Nanobody mutations against Virulence-associated protein 2

The target is Virulence-associated protein 2 from Helicobacter typhlonius: MKFGKTDNKRLKSIAFDLDTKALQEHYTKGDWHNAYNDIAAFLGKQHFTLSQGSVYDSTTKFSDRELGFLIETMSEELTWLPHCVKSIRGL

The starting nanobody, numbered sequentially along its chain: QVQLQESGGGLVQPGGSLRLSCAASGTIANSILLGWYRQAPGKERELVASIFINGVTIYAESVEGRFTISRDNVKNTLYLQMNSLKPEDTAMYYCRDRTTNSWGQGTQVTVSS

Backbone model:
């Protein structure tokens, strides 16, 4: 119980607000409404589950290092996302 | 390819402010994701703040409301305004351009009485 490992990890909640005009311009994998499914699929693999109001809650604790990796990986896999978010809160 | 150089670190009292700069040797206008990370002694490098190409920002919970990330695509410079600094913010601070997989060499921030 030393080195502060548990003090560096917390449960996370992420709320996304997307710009539907930007989605129509940048989401090219068919119907732009599928962008929401792509977010849910990515976050599900990262141990987040959808809760009320389009907020995703993690079921495991994350460090800020792991948050950084998550943001980088999400931006690489969902290449449209950095063009289309209006806000991201709760990280 | 693109080289990043941090500046603006230093010694500051708790409650003080610092503004970090990250100068890029080339354009950052097409950088999809830029960020600041920090590493305290004995700890792993951790996210502080990120900014997407469209200007939306993300902050680690420990710094939200106190720190502000911004970018100037004309000057090719990324900034971190740090207010209400705490001893826990003491670390080496690095900028990162994920699009080019580039890191800076770091600037030290020390918050101490």
């Amino acid at each position: 119980m030393k080195f502060g490992k548990t003090d560096n990890k917390r449960l996370k909640s992420i709320a996304f607000d997307l710009d539907t005009k930007a989605l129509q311009e940048h989401y090219t994998k068919g119907d732009w409404h599928n962008a929401y499914n792509d977010i849910a699929a990515f976050l599900g693999k990262q141990h987040f589950t959808l809760s009320q109001g389009s907020v995703y809650d993690s079921t495991t604790k994350f460090s800020d290092r792991e948050l950084g990796f998550l943001i980088e990986t999400m931006s690489e896999e969902l290449t449209w996302l950095p063009h289309c978010v209006k806000s991201i809160r709760g990280l | 390819q693109v080289q990043l150089q941090e500046s603006g670190g230093g010694l500051v009292q708790p409650g003080g402010s610092l503004r970090l700069s990250c100068a890029a040797s080339g354009t950052i206008a097409n950088s999809i994701l830029l960020g600041w990370y920090r590493q305290a002694p004995g700890k792993e490098r951790e996210l502080v703040a990120s900014i997407f190409i469209n200007g939306v920002t993300i902050y680690a919970e420990s710094v939200e409301g106190r720190f502000t990330i911004s970018r100037d695509n004309v000057k090719n410079t990324l900034y971190l305004q740090m207010n209400s600094l705490k001893p826990e913010d003491t670390a080496m601070y690095y900028c990162r351009d994920r699009t080019t997989n580039s890191w800076g060499q770091g600037t030290q921030v020390t918050v101490s009485s």

All structures and binding changes here are computed predictions, not measurements.

Which way does predicted affinity move with Val56Asn in the nanobody's CDR2?

Result: Sharply downward. Val56 rests on the target's Val85, Lys86 and Ser87, whereas the mutant has no reliable docked position. A polar amide probably suits this strand poorly compared with a branched hydrocarbon.

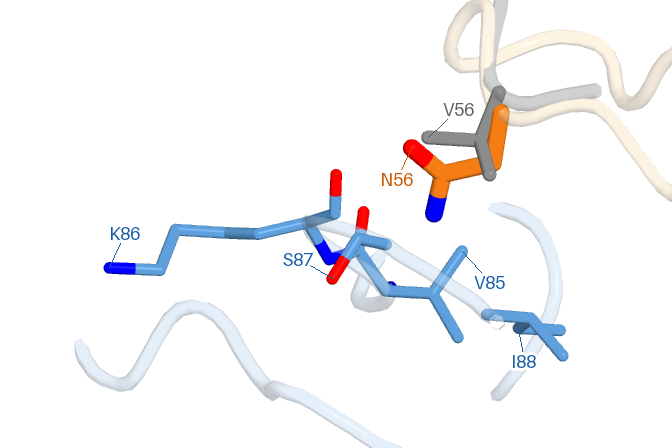
Val56Asn overlaid on the earlier pose by target Val85, Lys86, Ser87 and Ile88, with the old side chain gray, the new orange and the target blue. Here and below, any dashes link polar atoms that lie close in one sampled model; a bond that most other predictions lack is treated as absent in the text.

Might Leu33Phe, in CDR1, be expected to bind more poorly?

Result: Yes, poorer binding is expected. Leu33 touches the target's Ile71 and Glu72, while phenylalanine touches Glu72 and Ser75. The nanobody's Phe52 also loses Ile71, and its Arg96 loses a salt bridge to Glu72, suggesting that the ring crowds its neighbors.

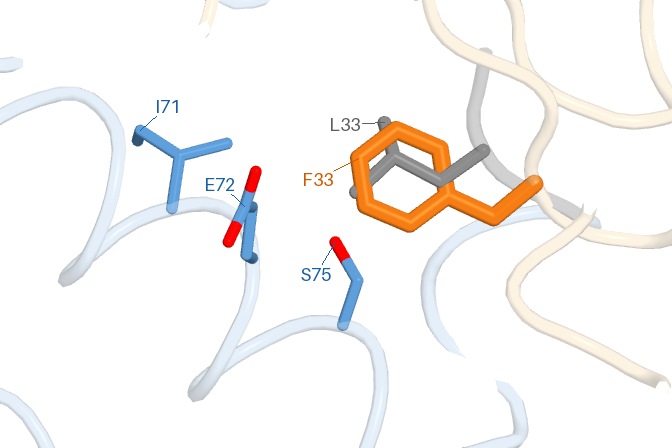
Leu33Phe with target Ile71, Glu72 and Ser75.

If Ile58Trp/Tyr59Gln, in CDR2, were built, would it outbind the starting design?

Result: Most likely, yes, and both mutations are carried forward. Ile58 contacts the target's Ile71, Ile88 and Leu91. In a shifted pose, tryptophan spans Leu67, Ile71, Ile88, Arg89 and Gly90, while residue 59 goes from grazing Leu91 to no lasting contact. The broad ring plausibly covers this greasy patch better, though the paired change leaves the credit uncertain.

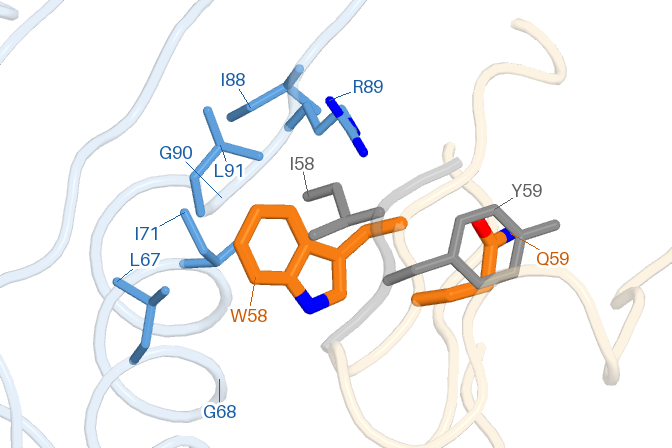
Ile58Trp/Tyr59Gln with target Leu67, Gly68, Ile71, Ile88, Arg89, Gly90 and Leu91.

In which direction does Leu33Tyr/Trp58Ile take the modelled affinity?

Result: Far below the best design so far. Tyrosine touches the target's Glu72, as leucine does, but isoleucine retains only Ile71 and Ile88 of tryptophan's partners. Reduced coverage at 58, bulk at 33, or both could be responsible.

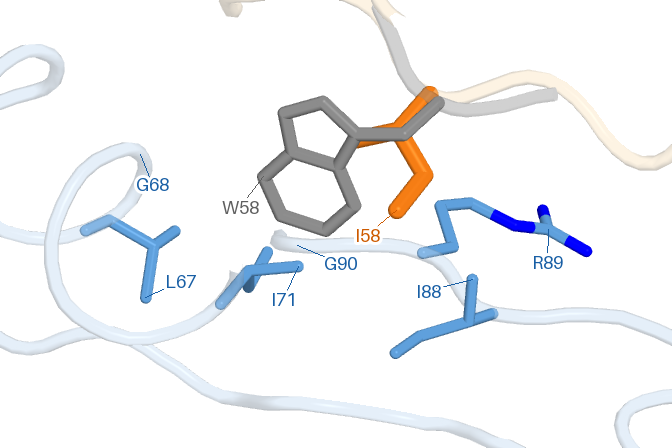
Trp58Ile with target Leu67, Gly68, Ile71, Ile88, Arg89 and Gly90.

Should Ser50Lys, in CDR2, be expected to weaken binding?

Result: No; it should bind better, and it joins the best design so far. Serine has no consistent partner, whereas the longer lysine reaches the target's Glu72. A positive charge probably suits this acidic spot, although the model shows packing without a salt bridge.

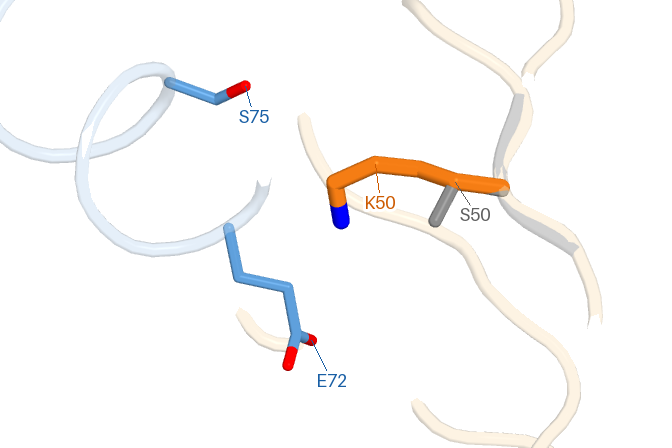
Ser50Lys with target Glu72 and Ser75.

Assuming Ile32Leu were made in CDR1, would it beat the best design so far at binding?

Result: Probably not; it would fall short. Leucine keeps isoleucine's contact with the target's Pro82 and adds His83, but the nanobody's Trp58 loses Leu67, Arg89 and Gly90 while gaining Gly68. That distant disturbance may outweigh the local gain.

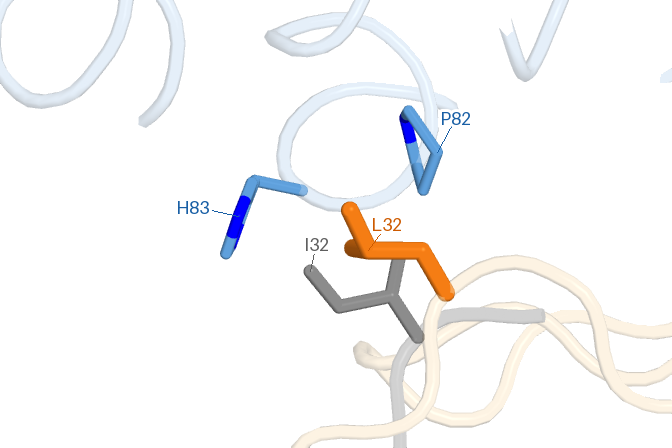
Ile32Leu with target Pro82 and His83.

Where does predicted affinity go with Arg98His, in CDR3?

Result: Steeply down. Arg98 forms salt bridges with the target's Glu72 and Glu76, and with histidine no dependable complex emerges. Histidine is shorter, ring-shaped and mostly uncharged, but this mutant alone cannot show which difference matters.

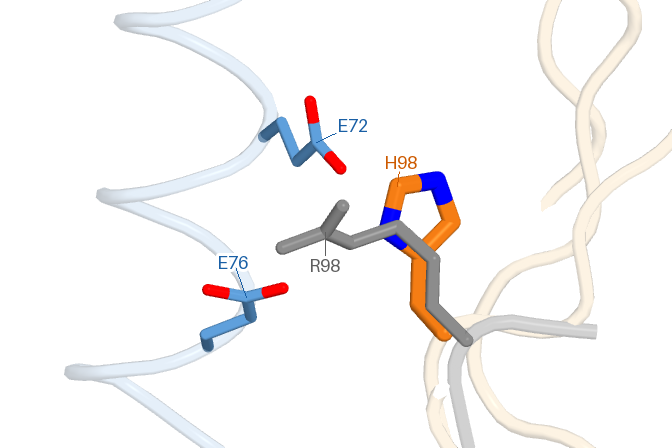
Arg98His with target Glu72 and Glu76.

Might Trp58Leu be expected to bind the target less well?

Result: Yes, much poorer binding is expected. Leucine keeps only the target's Ile88 and Arg89, giving up Leu67, Ile71 and Gly90. The pose shifts, and the nanobody's framework residues Tyr37, Glu46 and Leu47 lose contacts too. This single mutation suggests that tryptophan's breadth steadies the wider interface.

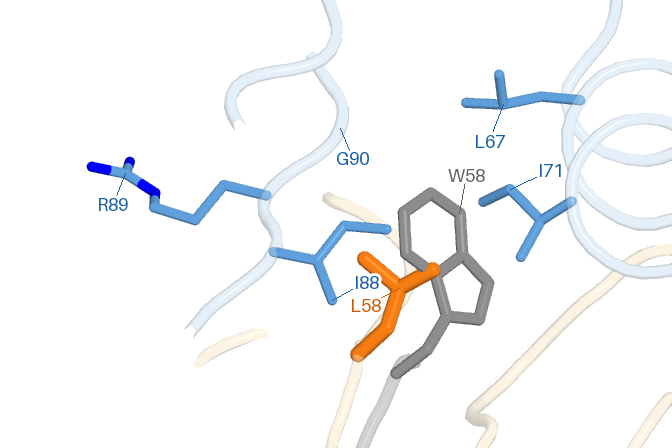
Trp58Leu with target Leu67, Ile71, Ile88, Arg89 and Gly90.

Would Ile53Ala, in CDR2, outbind the best design so far if built?

Result: Probably not; weaker binding is predicted. Ile53 lies against the target's Pro82 and His83. Alanine reaches only Pro82, and the nanobody's Trp58 slips off Leu67 and Gly90. New backbone hydrogen bonds to Pro82 apparently fail to make up for the lost packing.

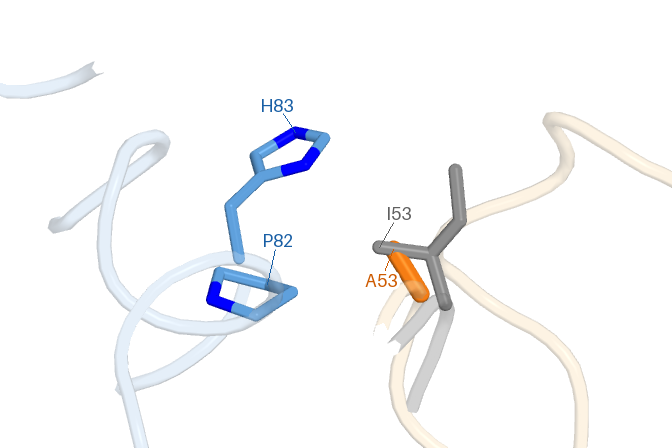
Ile53Ala with target Pro82 and His83.

Which way does Arg98Ser move the computed affinity?

Result: Upward, so the mutation is kept. Serine gives up arginine's salt bridges and only brushes the target's Glu72 and Glu76. However, the nanobody's Arg96 gains a salt bridge to Glu72, and its Leu33 and Phe52 reach Ser75. Losing the charge therefore seems insufficient to explain the histidine result; a small residue may leave neighbors room that a ring does not.

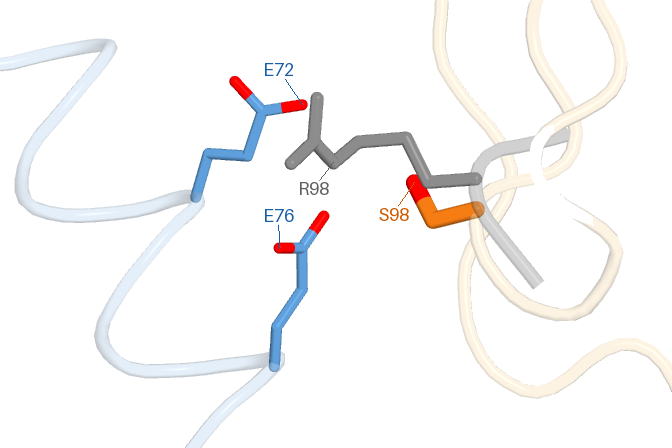
Arg98Ser with target Glu72 and Glu76.

Is poorer binding to be expected from Leu33Ser?

Result: No; it should bind better, making this the best design so far. Leu33 by now lies against the target's Ser75, Glu76 and Pro82, while serine makes no persistent contact. The contacts do not explain the gain, but a preference for something small and polar beside this acidic helix would fit the phenylalanine and tyrosine mutants too.

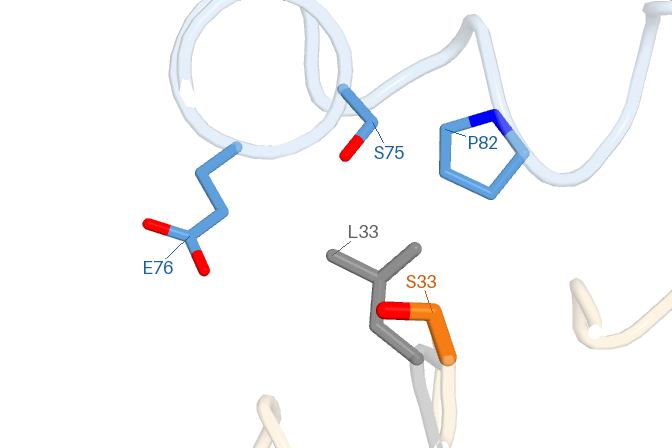
Leu33Ser with target Ser75, Glu76 and Pro82.

If Trp58Ile were built on its own, would it beat the best design so far at binding?

Result: Probably not; it would fall far short. The nanobody docks differently, with isoleucine on the target's Arg65 and Phe69, away from the patch around Ile71 and Ile88. Isoleucine occupies that patch in the starting design, so the current design seems to depend more on the large ring.

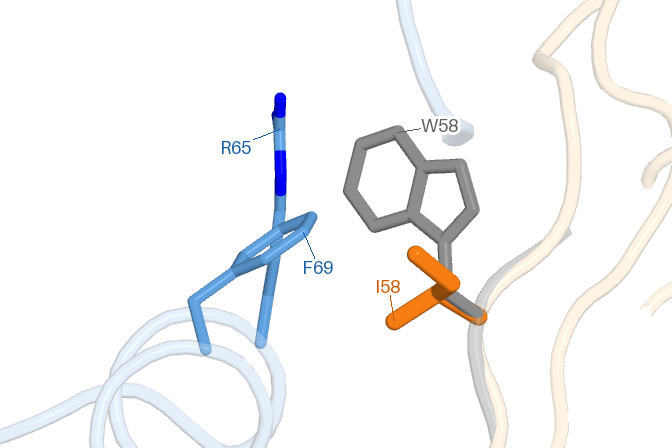
Trp58Ile with target Arg65 and Phe69, the earlier binder overlaid on the new pose.

What direction does predicted affinity take with Phe52Lys, in CDR2?

Result: Strongly downward. Phe52 nestles against the target's Ser75, Pro82 and Val85, and the lysine mutant finds no convincing pose. Replacing a flat ring with a flexible, charged chain is probably costly on this largely nonpolar surface.

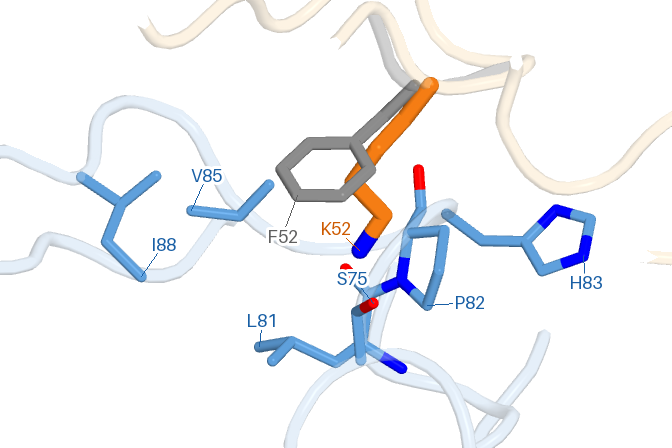
Phe52Lys overlaid on the earlier pose, with target Ser75, Leu81, Pro82, His83, Val85 and Ile88.

Might Trp58Met be expected to bind more weakly?

Result: Yes, far more weakly. Methionine leaves all of tryptophan's partners and meets the target's Phe3 and Phe69 in a different pose. It is long and hydrophobic, but apparently no substitute for a wide, rigid ring.

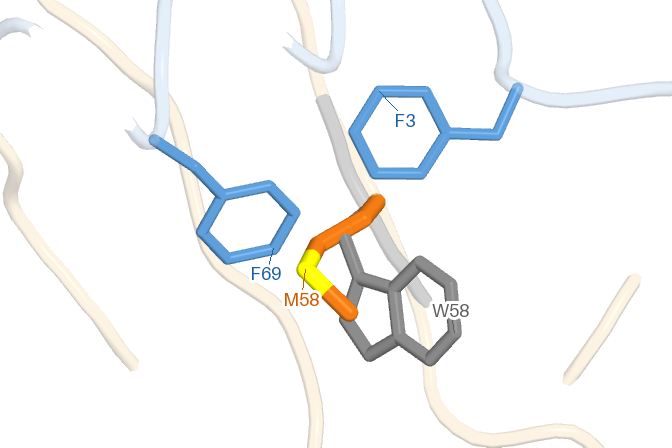
Trp58Met with target Phe3 and Phe69, the earlier binder overlaid on the new pose.

Assuming Phe52Pro were built, would it outbind the best design so far?

Result: Probably not, and by a wide margin. Phenylalanine's packing on the target's Ser75, Pro82 and Val85 gives way to a complex that cannot be placed with confidence. Proline, like lysine, removes the aromatic surface, and it may also distort the CDR2 backbone.

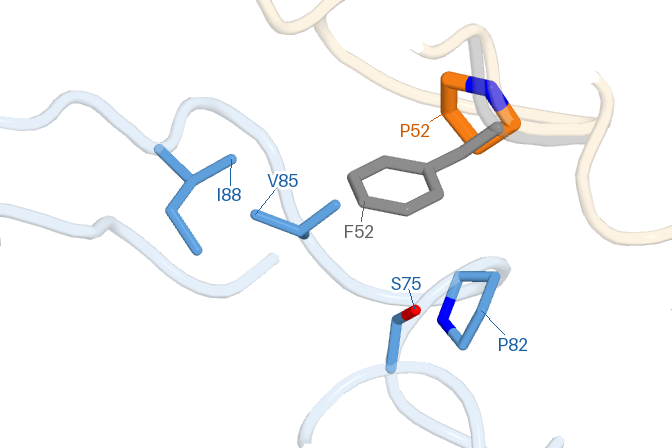
Phe52Pro overlaid on the earlier pose, with target Ser75, Pro82, Val85 and Ile88.

Which way does modelled affinity move with Trp58Leu, now that Ser33 and Ser98 are present?

Result: Far downward. This time leucine abandons tryptophan's patch entirely, landing on the target's Phe3, Arg65 and Phe69 as the nanobody reorients. The two serines evidently do not relieve the need for tryptophan.

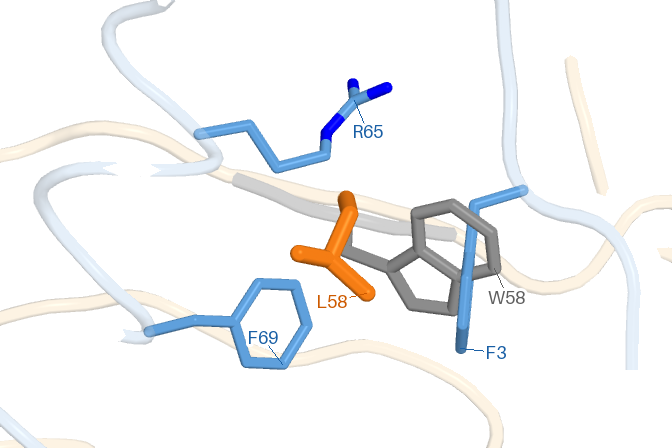
Trp58Leu with target Phe3, Arg65 and Phe69, the earlier binder overlaid on the new pose.

Should Ile53Leu be expected to bind the target more poorly?

Result: Yes, much poorer binding is expected. Leucine retains the target's His83 but loses Pro82, the reverse of alanine. Since leucine matches isoleucine in size, branching close to the backbone may be what lets one side chain cover both.

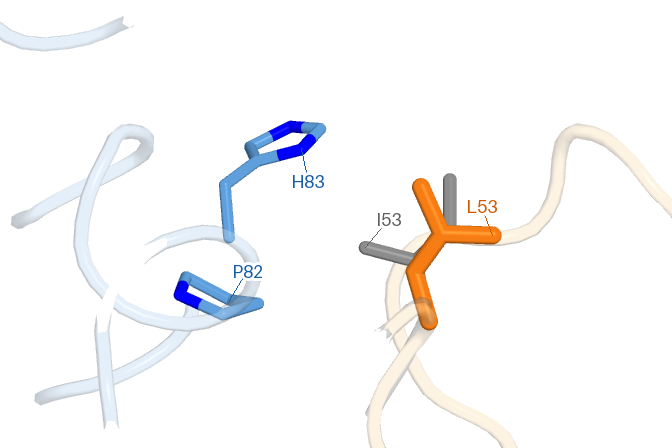
Ile53Leu with target Pro82 and His83.

The best design overall carries Leu33Ser/Ser50Lys/Ile58Trp/Tyr59Gln/Arg98Ser and is predicted to bind far better than the start, with a confidently modelled interface.

Its sequence is: QVQLQESGGGLVQPGGSLRLSCAASGTIANSISLGWYRQAPGKERELVAKIFINGVTWQAESVEGRFTISRDNVKNTLYLQMNSLKPEDTAMYYCRDSTTNSWGQGTQVTVSS

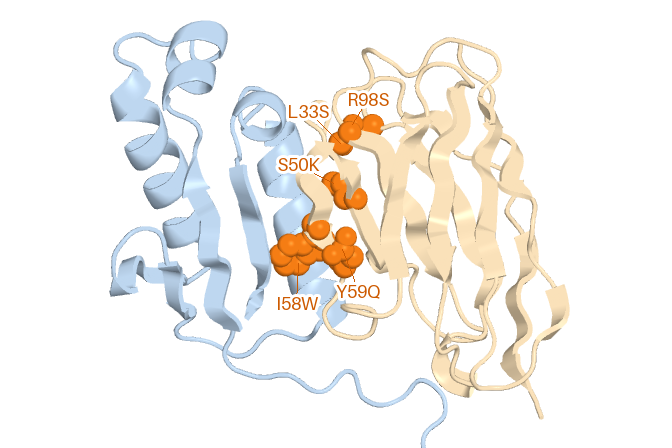
The whole final complex, with the target pale blue, the nanobody pale orange and side chains that differ from the start as orange spheres.

Against this target, the predictions favor hydrophobic side chains of particular shapes, mostly in CDR2. The nanobody's Trp58 covers the target's Leu67, Ile71 and Ile88 through Gly90, and isoleucine, leucine and methionine all fare much worse there. Around the target's Pro82, His83 and Val85, the preferred nanobody residues are aromatic Phe52 and the beta-branched Ile32, Ile53 and Val56. The nanobody's Asn54, never varied, hydrogen-bonds to the backbone of His83 and Val85.

At the target's acidic Glu72 and Glu76, the predictions favor well-placed positive and polar groups. The nanobody's Arg96 forms salt bridges to both, while its Lys50 packs on Glu72 and its Tyr37 hydrogen-bonds to it. Nearby nanobody positions 33 and 98 do best as small serines. The nanobody's Glu61 and Glu64, also never varied, pair with the target's Lys12 and Arg89, respectively.

The changes to avoid, as modelled, are rings at nanobody positions 33 and 98, a smaller residue at 58, lysine or proline at 52, asparagine at 56, alanine at 53, and even the seemingly mild swap to leucine at 32 or 53.